# Mutations in a minibinder against the toxin CcdB

The target was the toxin CcdB from Betaproteobacteria.

Target sequence: MQYDVFDNPSPRTRDTYPYVLDIQSDLLRSLPTRMVAPLAATSLAASQLPSRLCPVIPINGRKLTLVPFEAAPLDKRFLKKSIANAKNRADDIVAAMDAVISGI

Starting binder sequence: MEKFLEKMKSLYEKYYKEWLKNPENRLEYAKEMILTDKLVQIYAKIEGIDKTPLTEKDKEIFEKFKDEFPEEVVKKYEQ

Co-folded model of the target and the binder:
């Protein structure tokens, strides 16, 4: 589902990016992949990322930074159980994703 | 209506194939996929499937890519 949050399935990046956020429309749910963007641990990532493009999203009481320019398609088989849904922050997420595509 | 969604799914899958083949250009193809999905989100708002209003950025993107939308969707937007 759009705005679902999952554990990052990649062990290599999980320390930096504990979660991924599904940003894809549910009208495209028949596709085998979901477009996901990483949620970074905020304390280090916030000092290294452009703040306007990378909003801070609270997930289950933890502050995480969305990294929209690292968005990638991910096979649905790697997306297990959703741990949260960030629909209540959709405005900030959408603004960040719109900024990624603005150079078109 | 269903033709628009099939067109967008086809375009999305085309860019996904390019994303797989071009690891040095993955951001470019990811942006195309994100844009294709954004056009679907704008469509859903115009059609009333998504009840949230079009933002100013939604309107800007719609105007830029108006030719991708069915004529009846464009007419709804202009009402």
């Amino acid at each position: 589902m759009q705005y679902d949050v999952f554990d990052n399935p990649s062990p290599r990046t999980r320390d930096t990016y504990p979660y991924v956020l599904d940003i894809q429309s549910d009208l495209l749910r028949s596709l085998p992949t979901r477009m996901v963007a990483p949620l970074a641990a905020t304390s280090l990532a916030a000092s290294q990322l452009p703040s306007r493009l990378c909003p801070v999203i609270p997930i289950n009481g933890r502050k995480l930074t969305l990294v929209p320019f690292e968005a990638a398609p991910l096979d649905k088989r790697f997306l297990k159980k959703s741990i949260a849904n960030a629909k209540n922050r959709a405005d900030d997420i959408v603004a960040a994703m719109d900024a990624v595509i603005s150079g078109i | 209506m269903e033709k628009f969604l099939e067109k967008m799914k086809s375009l999305y899958e085309k860019y996904y194939k390019e994303w797989l083949k071009n690891p040095e250009n993955r951001l470019e193809y990811a942006k195309e996929m994100i844009l294709t999905d954004k056009l679907v989100q704008i469509y859903a708002k115009i059609e009333g499937i998504d009840k949230t209003p079009l933002t100013e950025k939604d309107k800007e993107i719609f105007e830029k890519f108006k030719d991708e939308f069915p004529e009846e969707v464009v007419k709804k937007y202009e009402q």

All structures and effects reported here were computed from predicted complexes, and none was measured.

## Helices 1 and 2 along the target's loops

The first mutant combined K9E, Y12F and D37N. Lys9, in helix 1, had touched target Leu28 and Leu31 and hydrogen-bonded to Ser30. Tyr12 had bonded to target Gln24 and lain against Leu31, while Asp37, in helix 2, had met target Gln24 and Leu28 and bonded to the Ser25 backbone. The set was predicted to be harmless but was not kept. Glu9 retained target Ser30 and Leu31, Phe12 retained Leu31, and Asn37 bonded to the backbone of both Ile23 and Ser25, perhaps offsetting the lost contacts.

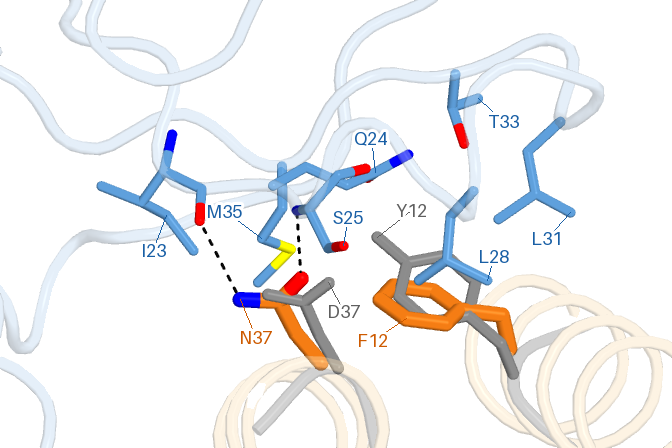
Y12F and D37N near target Ile23, Gln24, Ser25 and Leu31, with old side chains gray, new ones orange and target residues blue. Each close-up shows one of several predicted models, with close polar atoms joined by dashes; the text goes by what most predictions agree on, which may be fewer bonds.

Y12V, K31L and K57Y replaced the tyrosine at target Gln24 and Leu31 and the lysines resting on target Val100 and Asp98. The predicted loss was large. No reliable complex emerged, so contacts could not explain it, although valine may be too short to stand in for a ring.

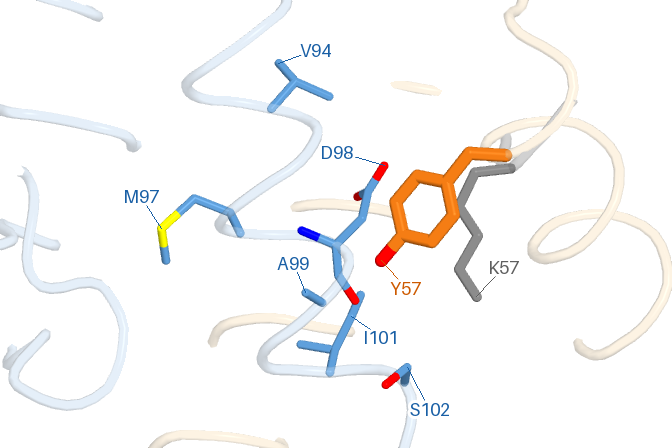
K57Y laid onto the earlier design's pose, near target Met97, Asp98 and Ile101.

In the Y12D, E13R, I61Y mutant, two of the replaced residues, Tyr12 and Glu13, had shared target Leu31, and Ile61 in helix 3 had grazed target Asp98. The modelled interface deteriorated sharply. The binder shifted, with Asp12 meeting target Pro73, Arg13 making no lasting contact and Tyr61 engaging Asp98 and Ile101. Lys9 also lost target Leu28 and Ser30. A carboxylate probably suited the nonpolar surface of target Leu31 poorly.

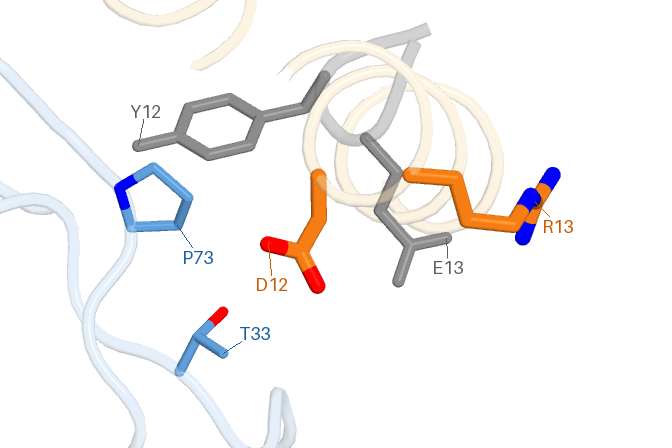
Y12D and E13R near target Thr33 and Pro73, with the old binder laid onto the new pose.

L5W, W19V and V40W altered three hydrophobic contacts: Leu5 on target Leu27, Trp19 on Pro73, and Val40 on Leu27 and Leu28. This was a far poorer predicted binder. In a displaced pose, Trp5 took over the target residues that Lys9 had held, Trp40 touched only Leu27, and Val19 had no steady partner. The new rings may have crowded one end of the site while the other lost its support.

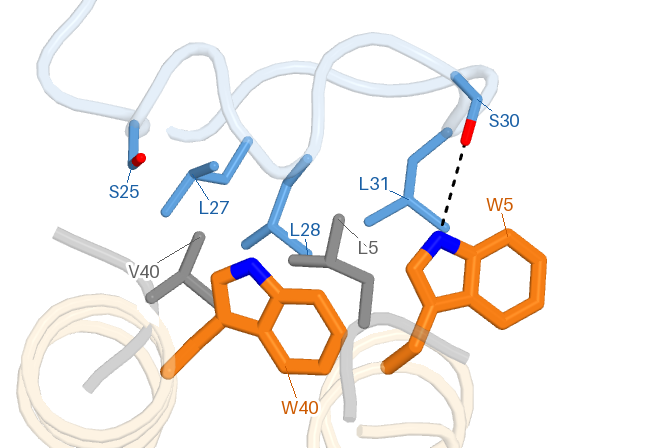
V40W and L5W near target Leu27, Leu28, Ser30 and Leu31.

K9R, E13R and D37P changed two residues lying on target Leu31 and the aspartate bonded to the Ser25 backbone. Together they were predicted to weaken binding severely. The complex could not be modelled with confidence. Proline cannot form that side-chain bond and tends to disrupt helices, making it a plausible cause.

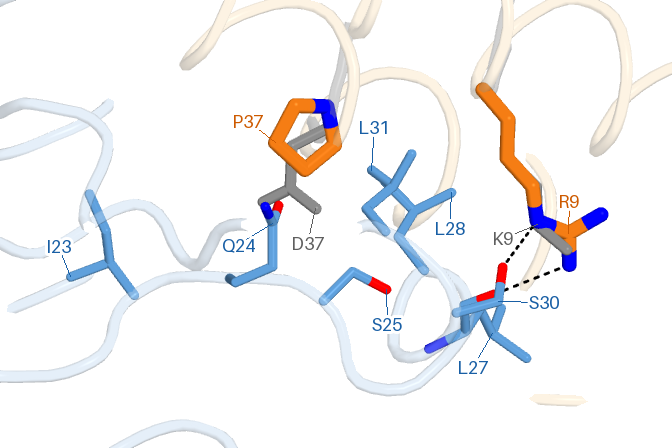
K9R and D37P near target Gln24, Ser25, Ser30 and Leu31.

E13I, L35V and D37V placed branched nonpolar side chains where Glu13 had met target Leu31, Leu35 had met Ile101, and Asp37 had bonded to Ser25. A predicted loss followed. Ile13 and Val35 kept their partners, and Val37 touched target Gln24 and Leu28 without any hydrogen bond. Leaving the target's backbone unpaired may have outweighed new contacts elsewhere, including a bond from Tyr12 to target Thr33.

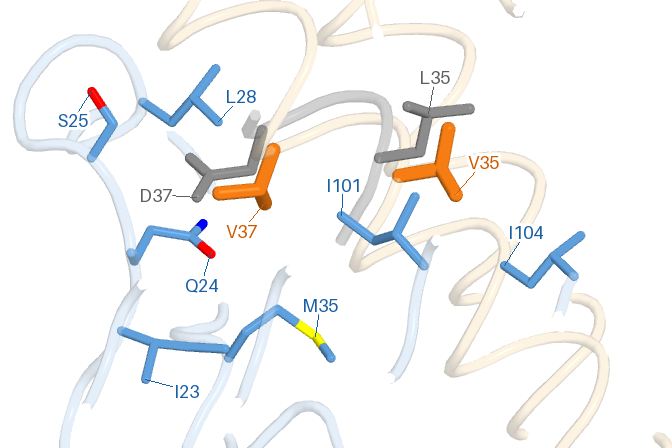
D37V and L35V near target Gln24, Ser25, Leu28 and Ile101.

Y12F, E13Q and N25K removed the hydroxyl from the tyrosine bonded to target Gln24, neutralized the glutamate on target Leu31, and changed a binder loop residue with no steady contact. The modelled interface improved, and this mutant became the best design so far, with all three mutations carried forward. Phe12 and Gln13 both lay on target Leu31, and Lys25 remained unengaged. A less polar covering may suit that leucine, although Y12F had brought no gain in its earlier combination.

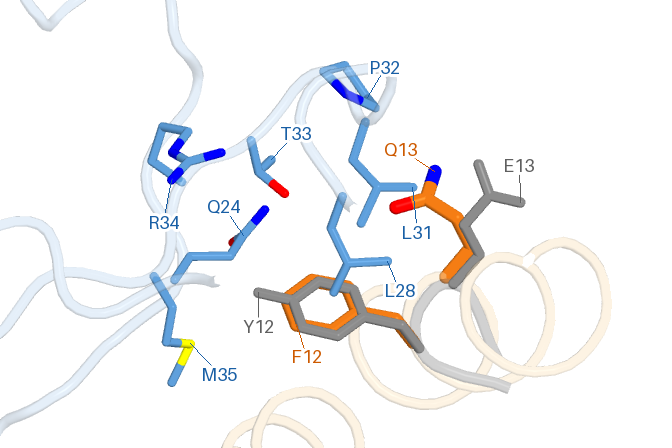
Y12F and E13Q near target Gln24, Leu31, Thr33 and Met35.

## Helix 2 between target Ser25 and Ile101

Q13E, D37N and Q41M were introduced next. Gln13 had touched target Leu31, Asp37 had bonded to the Ser25 backbone, and Gln41 had brushed Gln2, Ile23 and Ser25. Predicted binding was essentially unchanged, and the mutant was set aside. Glu13 stayed on target Leu31, Asn37 added the Ile23 backbone, and Met41 lightly touched Gln2, Tyr3, Ser25 and Val94. The restored charge at binder position 13 may have cancelled a benefit from helix 2.

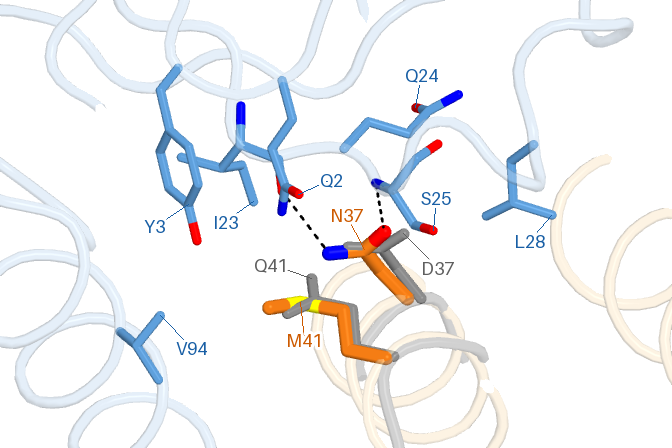
D37N and Q41M near target Gln2, Tyr3, Ile23, Ser25 and Val94.

L35D, D37G and A44S all fell in helix 2, replacing the aspartate bonded to target Ser25 and two residues in glancing contact, Leu35 with target Ile101 and Ala44 with Leu27. The combination was predicted to be very harmful. No dependable pose was found. Glycine removes the bonding side chain and favors helices poorly, and a charge beside target Ile101 could have added to the cost.

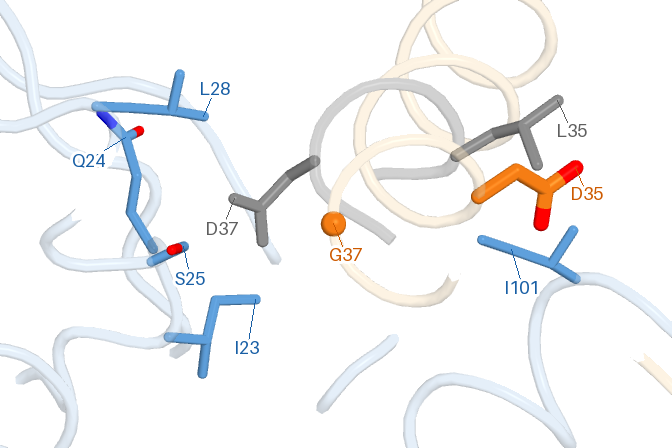
D37G and L35D near target Gln24, Ser25 and Ile101.

Another mutant joined E32L to D37N and Q41M. Glu32 had no steady partner, Asp37 had bonded to target Ser25, and Gln41 had skimmed the surface nearby. The result was a predicted gain, and this became the best design so far, with all three mutations retained. Asn37 again bonded to the target's Ile23 and Ser25 backbone, as an amide that both donates and accepts hydrogen bonds can, and Met41 made the same light contacts. Leu32 grazed target Ile104, while Leu35 settled against Ile101 and Lys38 against Asp98. Because D37N and Q41M had been neutral alongside Q13E, the gain probably depended on adding Leu32, keeping Gln13, or both.

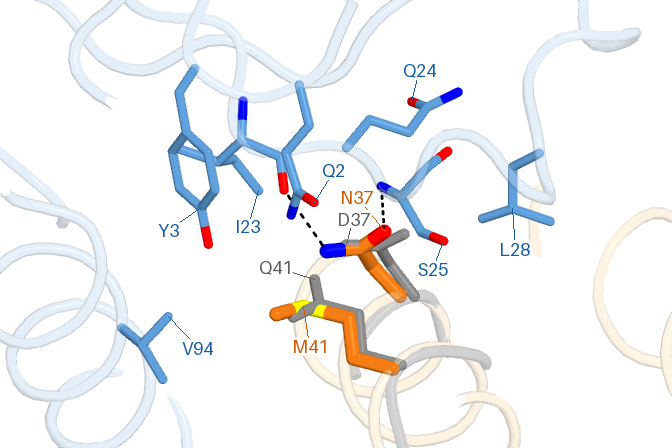
D37N and Q41M beside target Ile23, Gln24, Ser25 and Val94.

L27F, N37D and I61T replaced the asparagine bonded to target Ile23 and Ser25, along with Leu27 and Ile61, which had brushed target Phe69 and the Asp98–Ile101 patch, respectively. The modelled interface held level, and nothing was adopted. Phe27 lay against target Phe69 and Val100, Asp37 gave up the Ile23 bond but regained Leu28, and Thr61 lost contact. The larger ring may have compensated for the losses.

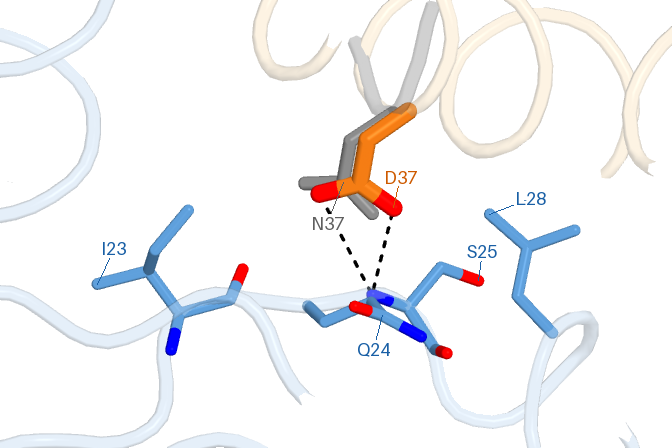
N37D near target Ile23, Gln24, Ser25 and Leu28.

The N37D reversion was also combined with K9Q and L35Q. Besides the backbone bonds of Asn37, this affected the contacts of Lys9 with target Ser30 and Leu31 and of Leu35 with Ile101 and Ile104. The mutant was a poorer predicted binder. Gln9 preserved the lysine's contacts and Asp37 bonded only to target Ser25, while Gln35 scarcely reached Ile101. As N37D had just been tolerated, a polar group facing the target's isoleucines was the likelier cause.

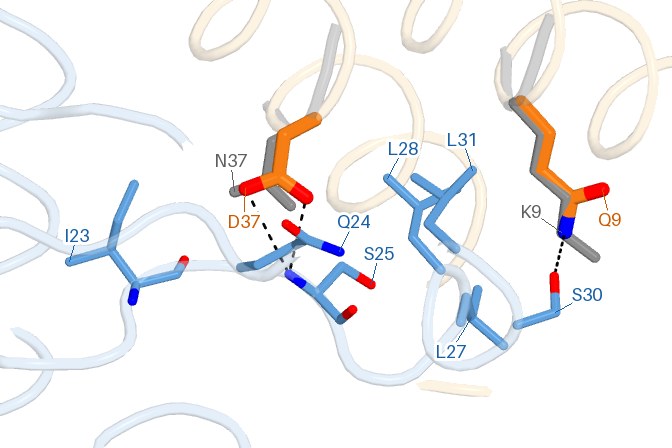
N37D and K9Q near target Ile23, Ser25, Ser30 and Leu31.

## The flanks around target Leu27 and Asp98

L35Q, K57F and I61A changed the leucine on target Ile101 and Ile104, the lysine on Asp98, and the isoleucine grazing Asp98 and Ile101. They produced a large predicted loss. With no trustworthy pose, the cause stayed uncertain, but both a glutamine at binder position 35 and a ring at 57 had appeared in earlier losses.

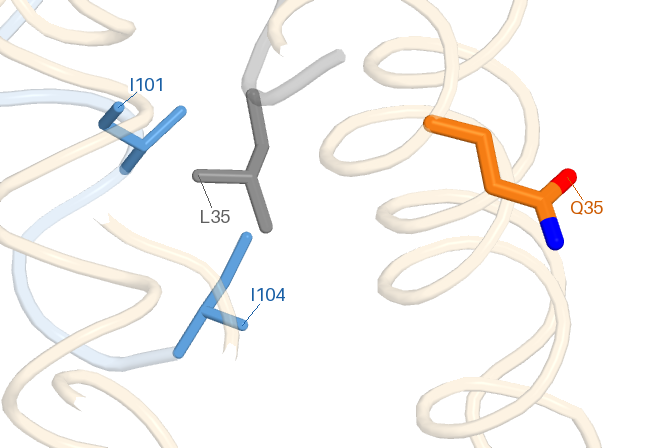
L35Q laid onto the earlier design's pose, near target Ile101 and Ile104.

K9Y, M33Y and I49Y put tyrosines where Lys9 had met target Ser30 and Leu31, Met33 had met Met35 and Pro73, and the loop residue Ile49 had met Leu27. The modelled interface deteriorated. Tyr9 bonded to the backbone of target Leu27 and Ser30 and touched Leu28 and Leu31, and the other tyrosines kept their predecessors' partners. Although Lys31 left target Val100 and Lys38 loosened against Asp98, the contacts did not clearly explain the loss.

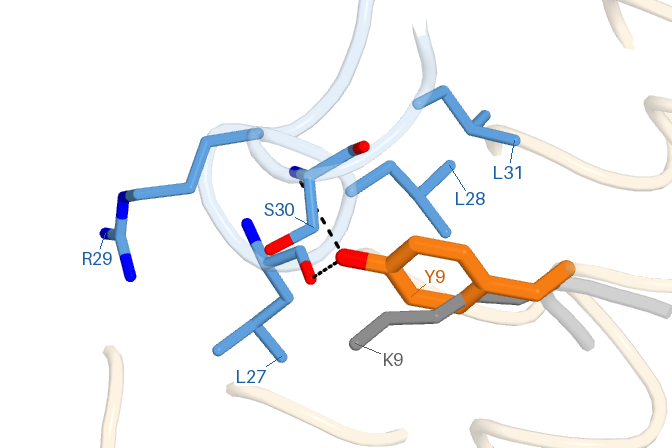
K9Y near target Leu27, Leu28, Ser30 and Leu31.

N37Y, I49L and I61Y replaced the asparagine bonded to the target backbone, the isoleucine on target Leu27, and the isoleucine near Asp98 and Ile101. These mutations were predicted to weaken binding greatly. No convincing complex was obtained. Tyrosine was probably too bulky for the asparagine's site, although Tyr61 had also featured in an earlier large loss.

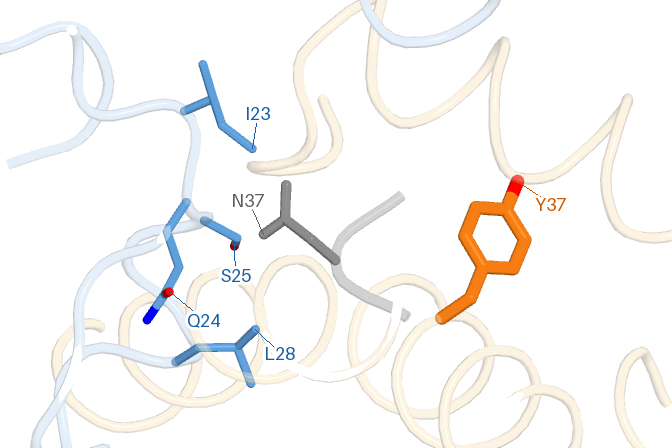
N37Y laid onto the earlier design's pose, near target Ile23, Gln24 and Ser25.

In the L5N, K9Q, I61V mutant, the outgoing Leu5 had rested on target Leu27, Lys9 on Ser30 and Leu31, and Ile61 lightly on Asp98 and Ile101. The changes were predicted to be harmless and were not retained. Asn5 bonded to the target Leu27 backbone, possibly making up for the lost packing. Gln9 reproduced the lysine's contacts, and Val61 lost touch with the target.

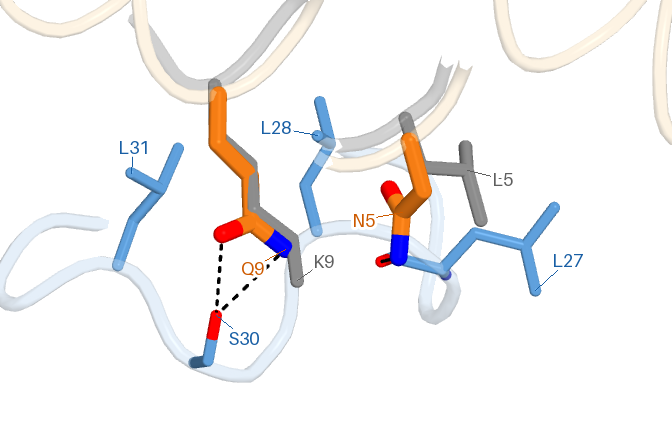
K9Q and L5N near target Leu27, Ser30 and Leu31.

K9A, L35A and K57E shortened the side chains bonded to target Ser30 and resting on Ile101 and Ile104, and reversed the charge beside target Asp98. There was no appreciable predicted gain or loss, so the best design so far stood. Ala9 only brushed target Leu28 and Leu31, Ala35 still touched Ile101, and Glu57 lay against Asp98 despite their like charges. The Ser30 bond and the positive charge at binder position 57 therefore appeared dispensable.

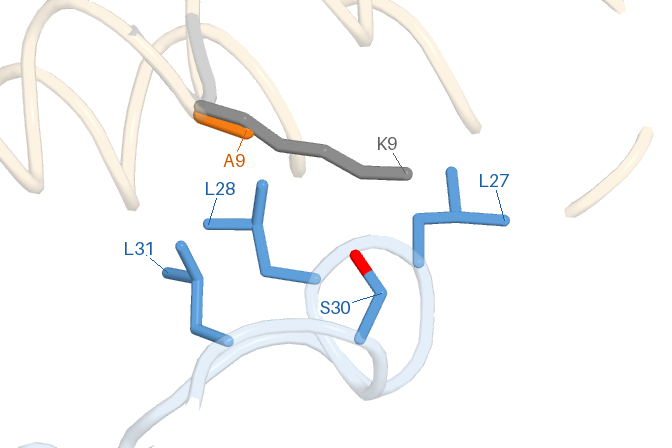
K9A near target Leu27, Leu28, Ser30 and Leu31.

## The complete interface

The best design overall carried Y12F, E13Q, N25K, E32L, D37N and Q41M. It was a far better predicted binder than the starting design, and its interface was modelled with confidence.

Final binder sequence: MEKFLEKMKSLFQKYYKEWLKNPEKRLEYAKLMILTNKLVMIYAKIEGIDKTPLTEKDKEIFEKFKDEFPEEVVKKYEQ

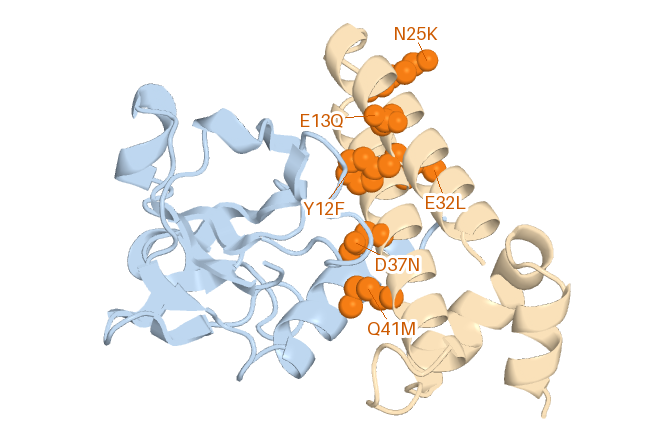
The final complex, with the target pale blue, the binder pale orange and side chains that differ from the start as orange spheres.

Because mutations were always made in groups, the preferences at single positions remain inferences. The predictions favored a largely nonpolar binder face anchored to the target's backbone by a compact polar residue, Asn or Asp, at binder position 37 beside target Ile23 and Ser25. They also favored an aromatic ring at binder position 12 over target Leu31, with glutamine as its neighbor at 13, and a nonpolar side chain at 35, where leucine or even alanine met target Ile101.

The modelled interface further rested on Tyr16, Trp19 and Met33 around target Pro73, and on Val40 and Ile49 at target Leu27. Ile34 lay on target Met35, Met97 and Ile101, and Lys38 formed a salt bridge with Asp98, though neither binder position was varied. Binder positions 5 and 9 accepted smaller or polar replacements.

The predictions favored avoiding Pro, Gly, Val or Tyr at binder position 37, Val or Asp at 12, Arg at 13, and Asp or Gln at 35. New aromatic rings at 5, 9, 33, 40, 49, 57 and 61 likewise appeared only in poorer predicted binders, even when they added contacts.